The target is a putative beta-hydroxyacyl-[acyl-carrier-protein] dehydratase from Planctomycetota.

Target sequence: MRWIWLDRILELEPRRRCVAVRAVTLGEDVMHDHFPASPPDARGVARPRPPLRRPLPCMPRTLIIEGMAQTAGILVGHADDFQQKVILAKIGRASFTDALAVPGTTLRHTATIDRLDDGGASTAGTVELLHPDGRGPEPLAEVELMFSHVDRNRQGLSFPEGNFVFTGQLYDLLVRSGVSVPPEQP

Starting minibinder: SSNYEYYQRFYMQFKALIILINQAIEEGDKDEARYLLSEMKRLVKSSGMEDYPEVKKIIEEFEKILR

Predicted complex (target, then binder):
Amino acid sequence: MRWIWLDRILELEPRRRCVAVRAVTLGEDVMHDHFPASPPDARGVARPRPPLRRPLPCMPRTLIIEGMAQTAGILVGHADDFQQKVILAKIGRASFTDALAVPGTTLRHTATIDRLDDGGASTAGTVELLHPDGRGPEPLAEVELMFSHVDRNRQGLSFPEGNFVFTGQLYDLLVRSGVSVPPEQP
Amino acid sequence: SSNYEYYQRFYMQFKALIILINQAIEEGDKDEARYLLSEMKRLVKSSGMEDYPEVKKIIEEFEKILR
């Protein structure tokens, strides 16, 4: 199963900047999790969910951060031709405006490298809403991320820590976007 | 390996919620922090992670802070 949260890479300036986009659609499973009714349980009984603070279906903020993590991860991985694992080591600060990523909008992620060295990178990210009616881009979020090539994530959880492993999951996105990549090793 | 990507999806979202809840608390917006904690509980339940000690501990710590 592929976990691809981006539709297309619009720009990739090596070791500096990556821009990617992702459409927000009503039919996605994550939009259903924000409606007031819960699915029926094993007995066929639907249980009411608590009222949502955000009354409209919208992309959850955690998944907006995921899209930025994939955008920035591609940028970091591209810096060494995807020869090393790219691990999300830390989410720094993630701040959001009052805007909502509702169905029919498009998220535009812009990641820039602040620091890049042999052990990893830090990135600054901005997320904008693109509106279908031709309004100018609307600010949505700023996300700071830190990446490593060495898995040092010891947070006390008993199950696998999340690794951003680039080459296997995002290959089709890169090819469709015209980004040259080495063939994936067997 | 069969469930590795499933756990990665959970961990990313769970870690993001930790950051967002902490930021809301630091900013004094406890209503936002409580909303995000309810989102974390839904994620944990829908992902089948309720009984993991580390997950329970984190939720309990936030519950103490936000009471």
């Amino acid at each position: 199963m592929r976990w691809i949260w981006l539709d297309r890479i619009l720009e990739l300036e090596p070791r500096r900047r990556c821009v990617a986009v992702r459409a927000v659609t009503l039919g996605e499973d994550v939009m259903h999790d924000h409606f007031p009714a819960s699915p029926p349980d094993a007995r066929g009984v639907a249980r009411p969910r608590p009222p949502l603070r955000r009354p409209l279906p919208c992309m959850p903020r955690t998944l907006i951060i995921e899209g930025m993590a994939q955008t920035a991860g591609i940028l970091v991985g591209h810096a060494d031709d995807f020869q090393q694992k790219v691990i999300l080591a830390k989410i720094g600060r993630a701040s959001f405006t009052d805007a909502l990523a509702v169905p029919g909008t498009t998220l535009r992620h812009t990641a820039t490298i602040d620091r890049l060295d042999d052990g990893g990178a830090s990135t600054a990210g901005t997320v904008e809403l693109l509106h279908p009616d031709g309004r100018g881009p609307e600010p949505l979020a700023e996300v700071e991320l830190m990446f490593s090539h060495v898995d040092r994530n010891r947070q006390g959880l008993s199950f696998p820590e999340g690794n951003f492993v680039f080459t296997g999951q995002l290959y089709d996105l890169l090819v469709r976007s015209g980004v040259s990549v080495p063939p994936e090793q067997p | 390996s069969s469930n590795y990507e499933y756990y990665q999806r959970f961990y990313m979202q769970f870690k993001a919620l930790i950051i967002l809840i902490n930021q809301a608390i630091e900013e004094g917006d406890k209503d936002e922090a409580r909303y995000l904690l309810s989102e974390m509980k839904r994620l944990v339940k829908s992902s089948g992670m309720e009984d993991y000690p580390e997950v329970k501990k984190i939720i309990e710590e936030f519950e103490k802070i936000l009471r």

All the structures and effects on binding described here come from computation, not from laboratory measurement.

## Variant 1: Q13N/D31N

In the binder's first helix, Gln13 rests against target Leu63, while Asp31 in the second helix grazes target Arg53. The Q13N/D31N variant is predicted to bind far less avidly than the starting design. It has no reliable pose, so the cause is uncertain: a shorter side chain at 13 and a lost charge near Arg53 are both candidates.

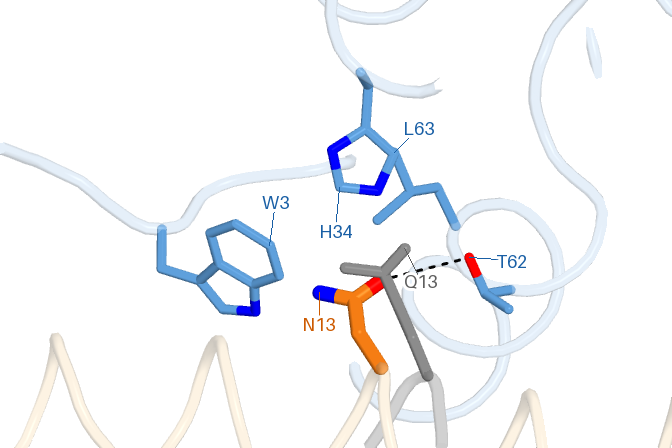
Q13N is shown with target Trp3, His34, Thr62 and Leu63, with the old side chain gray, the new one orange and target residues blue. Throughout, dashed lines are the polar contacts of just the one model drawn; only those that persist from model to model count as bonds in the text.

## Variant 2: A16F/Y35S

Binder Ala16, in the first helix, sits against target Thr62, and Tyr35, in the second, lies along target Arg53 and Arg54. With A16F/Y35S, predicted binding worsens sharply. The model cannot place this binder with confidence. A phenyl ring may not fit where a methyl did, and serine offers the arginines little surface.

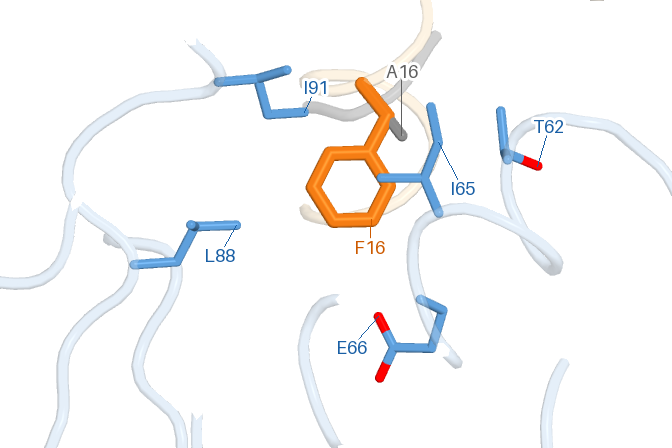
A16F is shown with target Thr62, Ile65, Glu66, Leu88 and Ile91.

## Variant 3: A16L/E39L

Here Ala16, beside target Thr62, changes along with second-helix Glu39, which brushes target His34. Should the binder carry A16L/E39L, its affinity is expected to fall. Leu16 reaches target Thr62, Ile65 and Glu66, and Leu39 skims Phe35, but the binder adopts a different pose. Bulk at 16 may push the helix out of its seat, so the starting design stays.

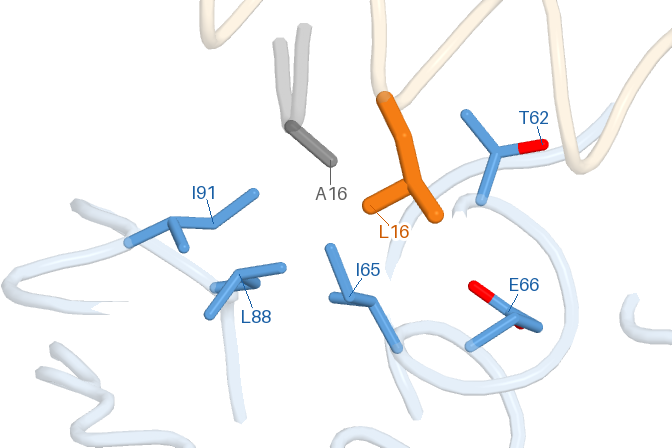
A16L is shown with target Thr62, Ile65, Glu66, Leu88 and Ile91.

## Variant 4: Y11W/Q13V

Binder Tyr11, in the first helix, leans on Leu157 and Phe159 in a target loop, and Gln13 on target Leu63. The Y11W/Q13V variant is predicted to bind about as well as the starting design, which is kept. Trp11 meets target Pro160 instead, and Val13 finds Phe35 and Thr62. Binder Arg42 gains target Ala37, while Phe10 loses target Phe159 and Glu54 its hydrogen bond to target Ser158. Gains and losses seem to cancel.

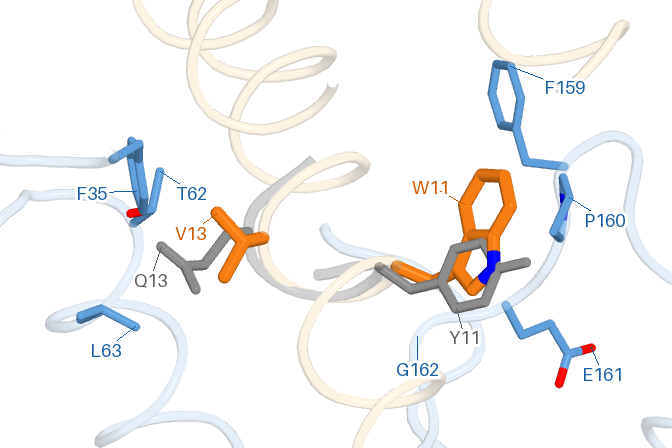
Y11W/Q13V is shown with target Phe35, Thr62, Leu63 and Phe159 through Gly162.

## Variant 5: Q23I/E32N

Late in the first helix, binder Gln23 lies against target Arg93 and hydrogen-bonds to the backbone of Ala94. Second-helix Glu32 forms salt bridges with target Arg53, Arg54 and Arg61. For Q23I/E32N, modelled binding is much worse, and no dependable pose emerges. Isoleucine cannot make that hydrogen bond and asparagine has no charge for the arginines, so either edit could be responsible.

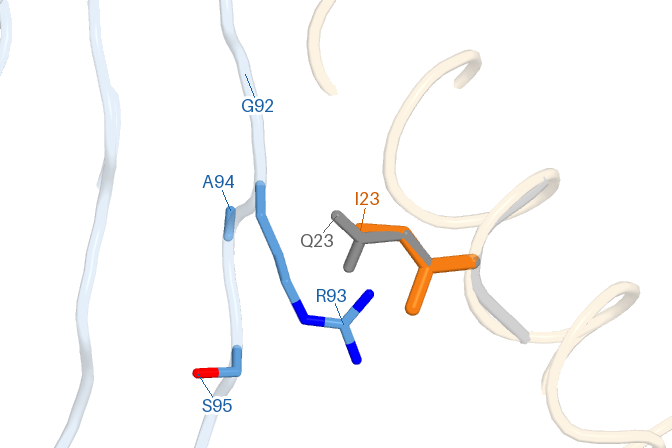
Q23I is shown with target Gly92, Arg93, Ala94 and Ser95, the variant laid onto the earlier design's pose.

## Variant 6: L17F/R42S

Binder Leu17, in the first helix, touches target Thr62, and Arg42, in the second, only grazes target Arg49. If the binder carries L17F/R42S, its predicted affinity rises greatly. Phe17 keeps Thr62 and adds target Phe35, which Ser42 also touches. The ring plausibly supplies aromatic packing, while serine makes room and removes a positive charge near an arginine-rich loop. The edits share the credit, and this becomes the working design.

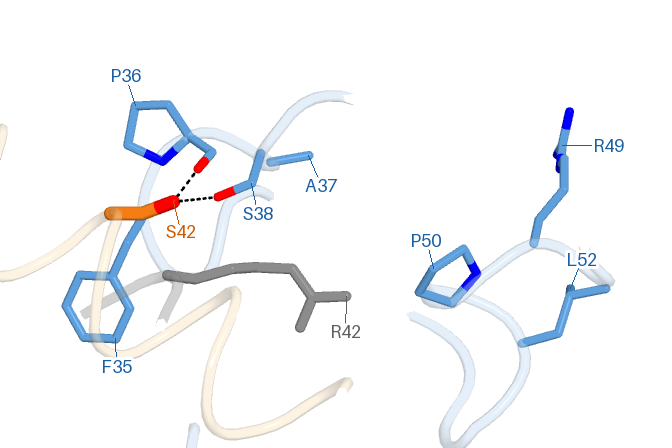
R42S is shown with target Phe35, Pro36, Ala37, Ser38, Arg49, Pro50 and Leu52.

## Variant 7: K15T/F17S

In the working design, first-helix Lys15 hydrogen-bonds to target Asn163, and Phe17 lies against target Phe35 and Thr62. The K15T/F17S variant is expected to bind less avidly. Thr15 makes no lasting contact, Ser17 hardly reaches Thr62, and binder Ser42 and Leu43 also let go of Phe35. This suggests that the ring at 17 organizes a small hydrophobic cluster, although losing the lysine may contribute.

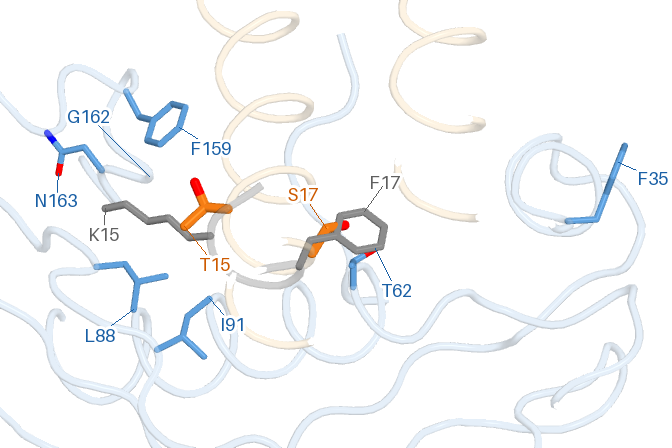
K15T/F17S is shown with target Phe35, Thr62, Leu88, Ile91, Phe159, Gly162 and Asn163.

## Variant 8: Y11F/Q23E

Binder Tyr11 now touches target Phe159 and Gly162, while Gln23 still engages target Arg93 and the Ala94 backbone. With Y11F/Q23E, computed binding worsens. Phe11 retains only Phe159. Glu23 keeps a hydrogen bond to Ala94 but leaves Arg93, forming no salt bridge despite its charge. A neutral amide may suit this strand better, though the contacts do not settle the cause.

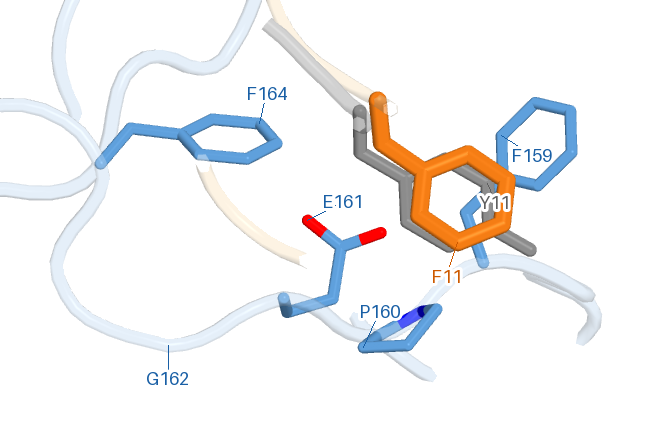
Y11F is shown with target Phe159, Pro160, Glu161, Gly162 and Phe164.

## Variant 9: K15D/E32D

Binder Lys15 bonds to target Asn163, and Glu32 bridges target Arg53, Arg54 and Arg61. Should the binder carry K15D/E32D, its affinity is predicted to fall steeply. Asp15 finds no stable partner, Asp32 holds only Arg61, and the pose shifts, pulling binder Tyr11 off target Phe159 and Phe17 off target Phe35. Aspartate is probably too short to span three arginines, and the charge reversal at 15 may add to the cost.

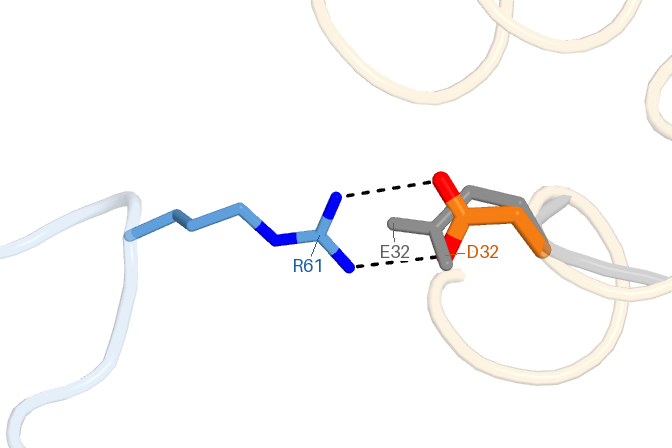
E32D is shown with target Arg61, the old binder laid onto the new pose.

## Variant 10: Y7R/I19V

Both positions lie in the first helix, where Tyr7 skims target Pro160 and Gly162 and Ile19 rests on target Ile91. The Y7R/I19V variant is predicted to bind more avidly than the working design, and replaces it. Arg7 has no persistent target contact, Val19 stays on Ile91, and binder Gln8 regains a hydrogen bond to the target's Asn163 backbone. The helix may settle more comfortably, but these contacts explain little of the gain.

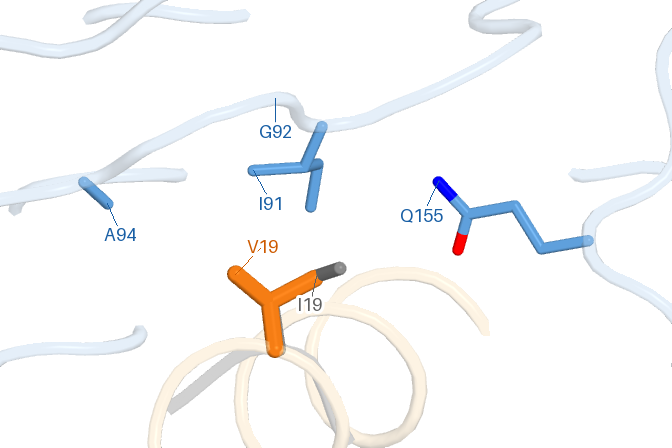
I19V is shown with target Ile91, Gly92, Ala94 and Gln155.

## Variant 11: Y11F/K45E

Binder Tyr11 now lies on target Phe159 and Pro160, and second-helix Lys45 brushes target Ala37. For Y11F/K45E, modelled binding holds, and the working design is unchanged. Phe11 keeps both partners, so the hydroxyl looks dispensable, which casts more suspicion on Q23E in variant 8. Glu45 forms a salt bridge with target Arg47, perhaps too exposed to count for much.

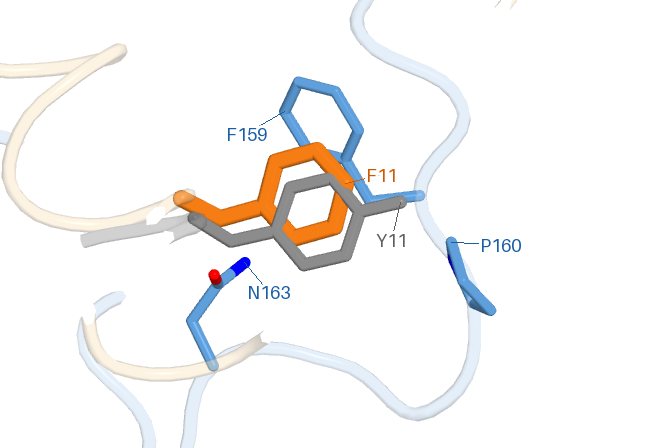
Y11F is shown with target Phe159, Pro160 and Asn163.

## Variant 12: R9H/M12F

In the first helix, Arg9 lies against target Trp3 and hydrogen-bonds to the Met1 backbone, while Met12 contacts target Ile65, Glu66 and Leu88. If the binder carries R9H/M12F, its affinity is expected to rise. His9 touches target Trp3 and Trp5 and hydrogen-bonds to Glu66, as binder Gln13 now does too. Phe12 keeps the methionine's partners and adds target Ala69, Ile91 and Phe164, apparently filling a largely hydrophobic pocket more completely. Both edits enter the working design, their contributions unseparated.

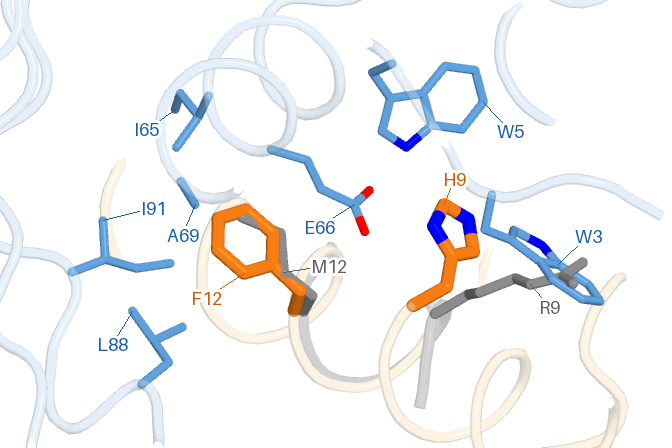
R9H/M12F is shown with target Trp3, Trp5, Ile65, Glu66, Ala69, Leu88 and Ile91.

## Variant 13: L20F/Y35E

First-helix Leu20 touches target Ile65, and binder Tyr35 now lies against target Leu52 and Arg53. The L20F/Y35E variant is predicted to bind far less avidly than the working design. Phe20 adds target Arg61, Thr62 and Phe96, but binder Phe17 loses target Phe35 and Gln23 loses target Arg93, as though the ring wedges the helix away. Glu35 holds on to nothing, suggesting that this position needs packing surface more than negative charge.

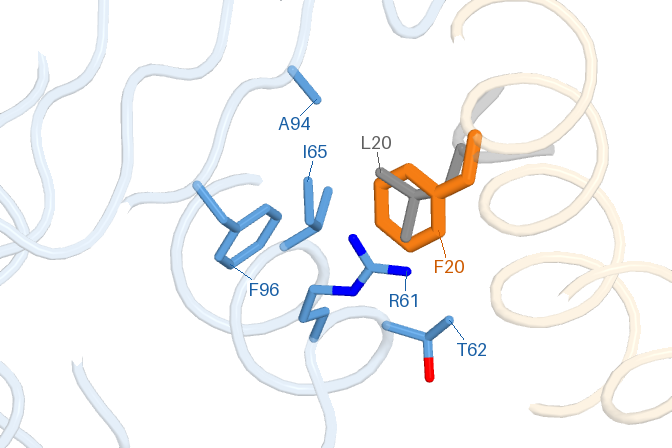
L20F is shown with target Arg61, Thr62, Ile65, Ala94 and Phe96.

## Variant 14: Y11L/E26D

Binder Tyr11 rests on target Phe159 and Pro160, and Glu26, near the end of the first helix, grazes target Arg93. With Y11L/E26D, computed binding is about level, so the working design stays. Leu11 only skims target Glu161, Gly162 and Asn163, and Asp26 has no regular partner. Neither position seems to bear much load, even though the tyrosine looks well packed.

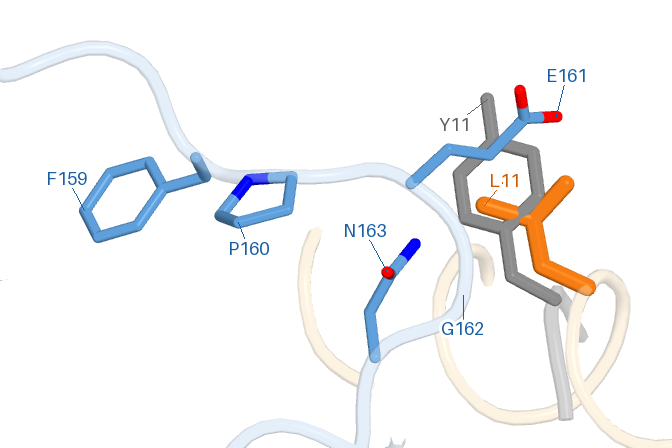
Y11L is shown with target Phe159, Pro160, Glu161, Gly162 and Asn163.

## Variant 15: H9S/E32G

Binder His9 engages target Trp3, Trp5 and Glu66, while Glu32 pairs with the target's three arginines. Should the binder carry H9S/E32G, its predicted affinity drops sharply. Ser9 keeps Trp3 and the bond to Glu66 but loses Trp5, and Gly32 loses every salt bridge. The pose shifts, drawing binder Phe12 away from target Ile65, Ala69 and Ile91. The missing acidic anchor is the likelier cause, and glycine may also loosen the second helix.

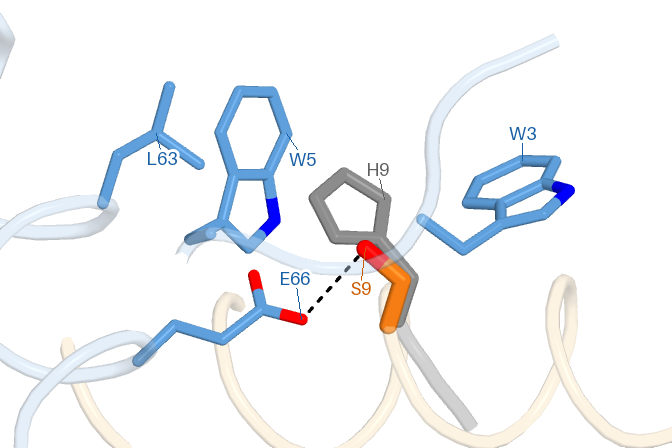
H9S is shown with target Trp3, Trp5, Leu63 and Glu66.

## Variant 16: E5F/V19M

Early in the first helix, Glu5 touches target Trp3 and hydrogen-bonds to Gln169, while binder Val19 sits on target Ile91. The E5F/V19M variant is expected to bind less avidly than the working design. Phe5 contacts target Trp3 and Thr167 but gives up the hydrogen bond. Met19 extends to target Arg93 and Ala94, and binder Tyr52 loses target Phe159. The added bulk apparently does not repay those losses.

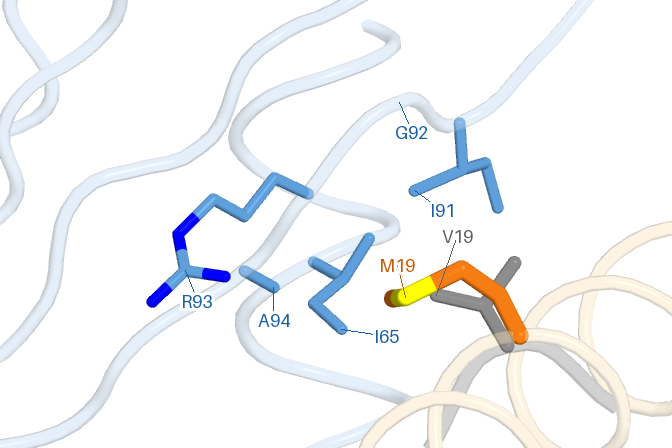
V19M is shown with target Ile65, Ile91, Gly92, Arg93 and Ala94.

## Variant 17: F12K/K15F

Binder Phe12 occupies the pocket around target Ile65, Leu88 and Ile91, and Lys15 now forms a salt bridge with target Glu161. For F12K/K15F, modelled binding is far worse. Lys12 pairs with target Glu66 but abandons the hydrophobic walls, and binder His9 loses its bond to that glutamate. Phe15 finds target Lys90, Ile91 and Leu157. A new salt bridge and nearby packing probably cannot replace a ring in the pocket.

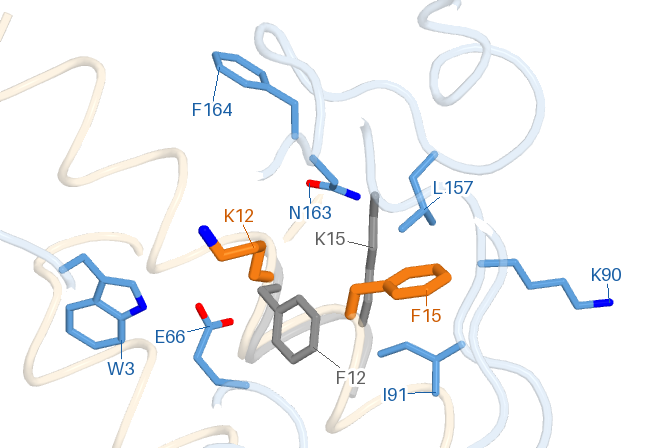
F12K/K15F is shown with target Trp3, Glu66, Lys90, Ile91, Leu157, Asn163 and Phe164.

## What the target wants

The best design overall is variant 12, which carries Y7R/R9H/M12F/L17F/I19V/R42S. It has a confidently modelled interface and is predicted to bind far better than the starting design.

Final sequence: SSNYEYRQHFYFQFKAFIVLINQAIEEGDKDEARYLLSEMKSLVKSSGMEDYPEVKKIIEEFEKILR

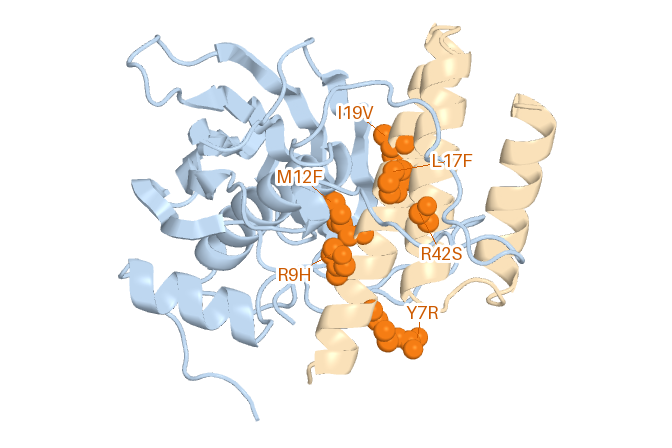
The final complex is shown with the target pale blue, the binder pale orange and the side chains that differ from the start as orange spheres.

Because every edit came with a partner, the preferences at single positions are inferences. The predictions favor a first helix with phenylalanine at 12, in the pocket formed by target Ile65, Ala69, Leu88, Ile91 and Phe164, and another at 17, against target Phe35. Histidine suits position 9, beside target Trp3, Trp5 and Glu66. Between and beyond the rings, modest side chains fare best: alanine at 16, valine at 19 and leucine at 20.

The favored polar anchor is binder Glu32, with the charge and reach to engage target Arg53, Arg54 and Arg61. All three variants that replace it are predicted to bind far worse, as are both that replace nearby Tyr35. The predictions also favor keeping binder Gln23 at the target's Ala94 backbone, lysine at 15 and a small residue at 42, whereas positions 11, 26 and 45 appear tolerant.

The changes to avoid are shortening or neutralizing Glu32, putting charge into the pocket at 12, stripping the rings from 17 or 35, and enlarging 16, 19 or 20, where extra contacts come with weaker predicted binding.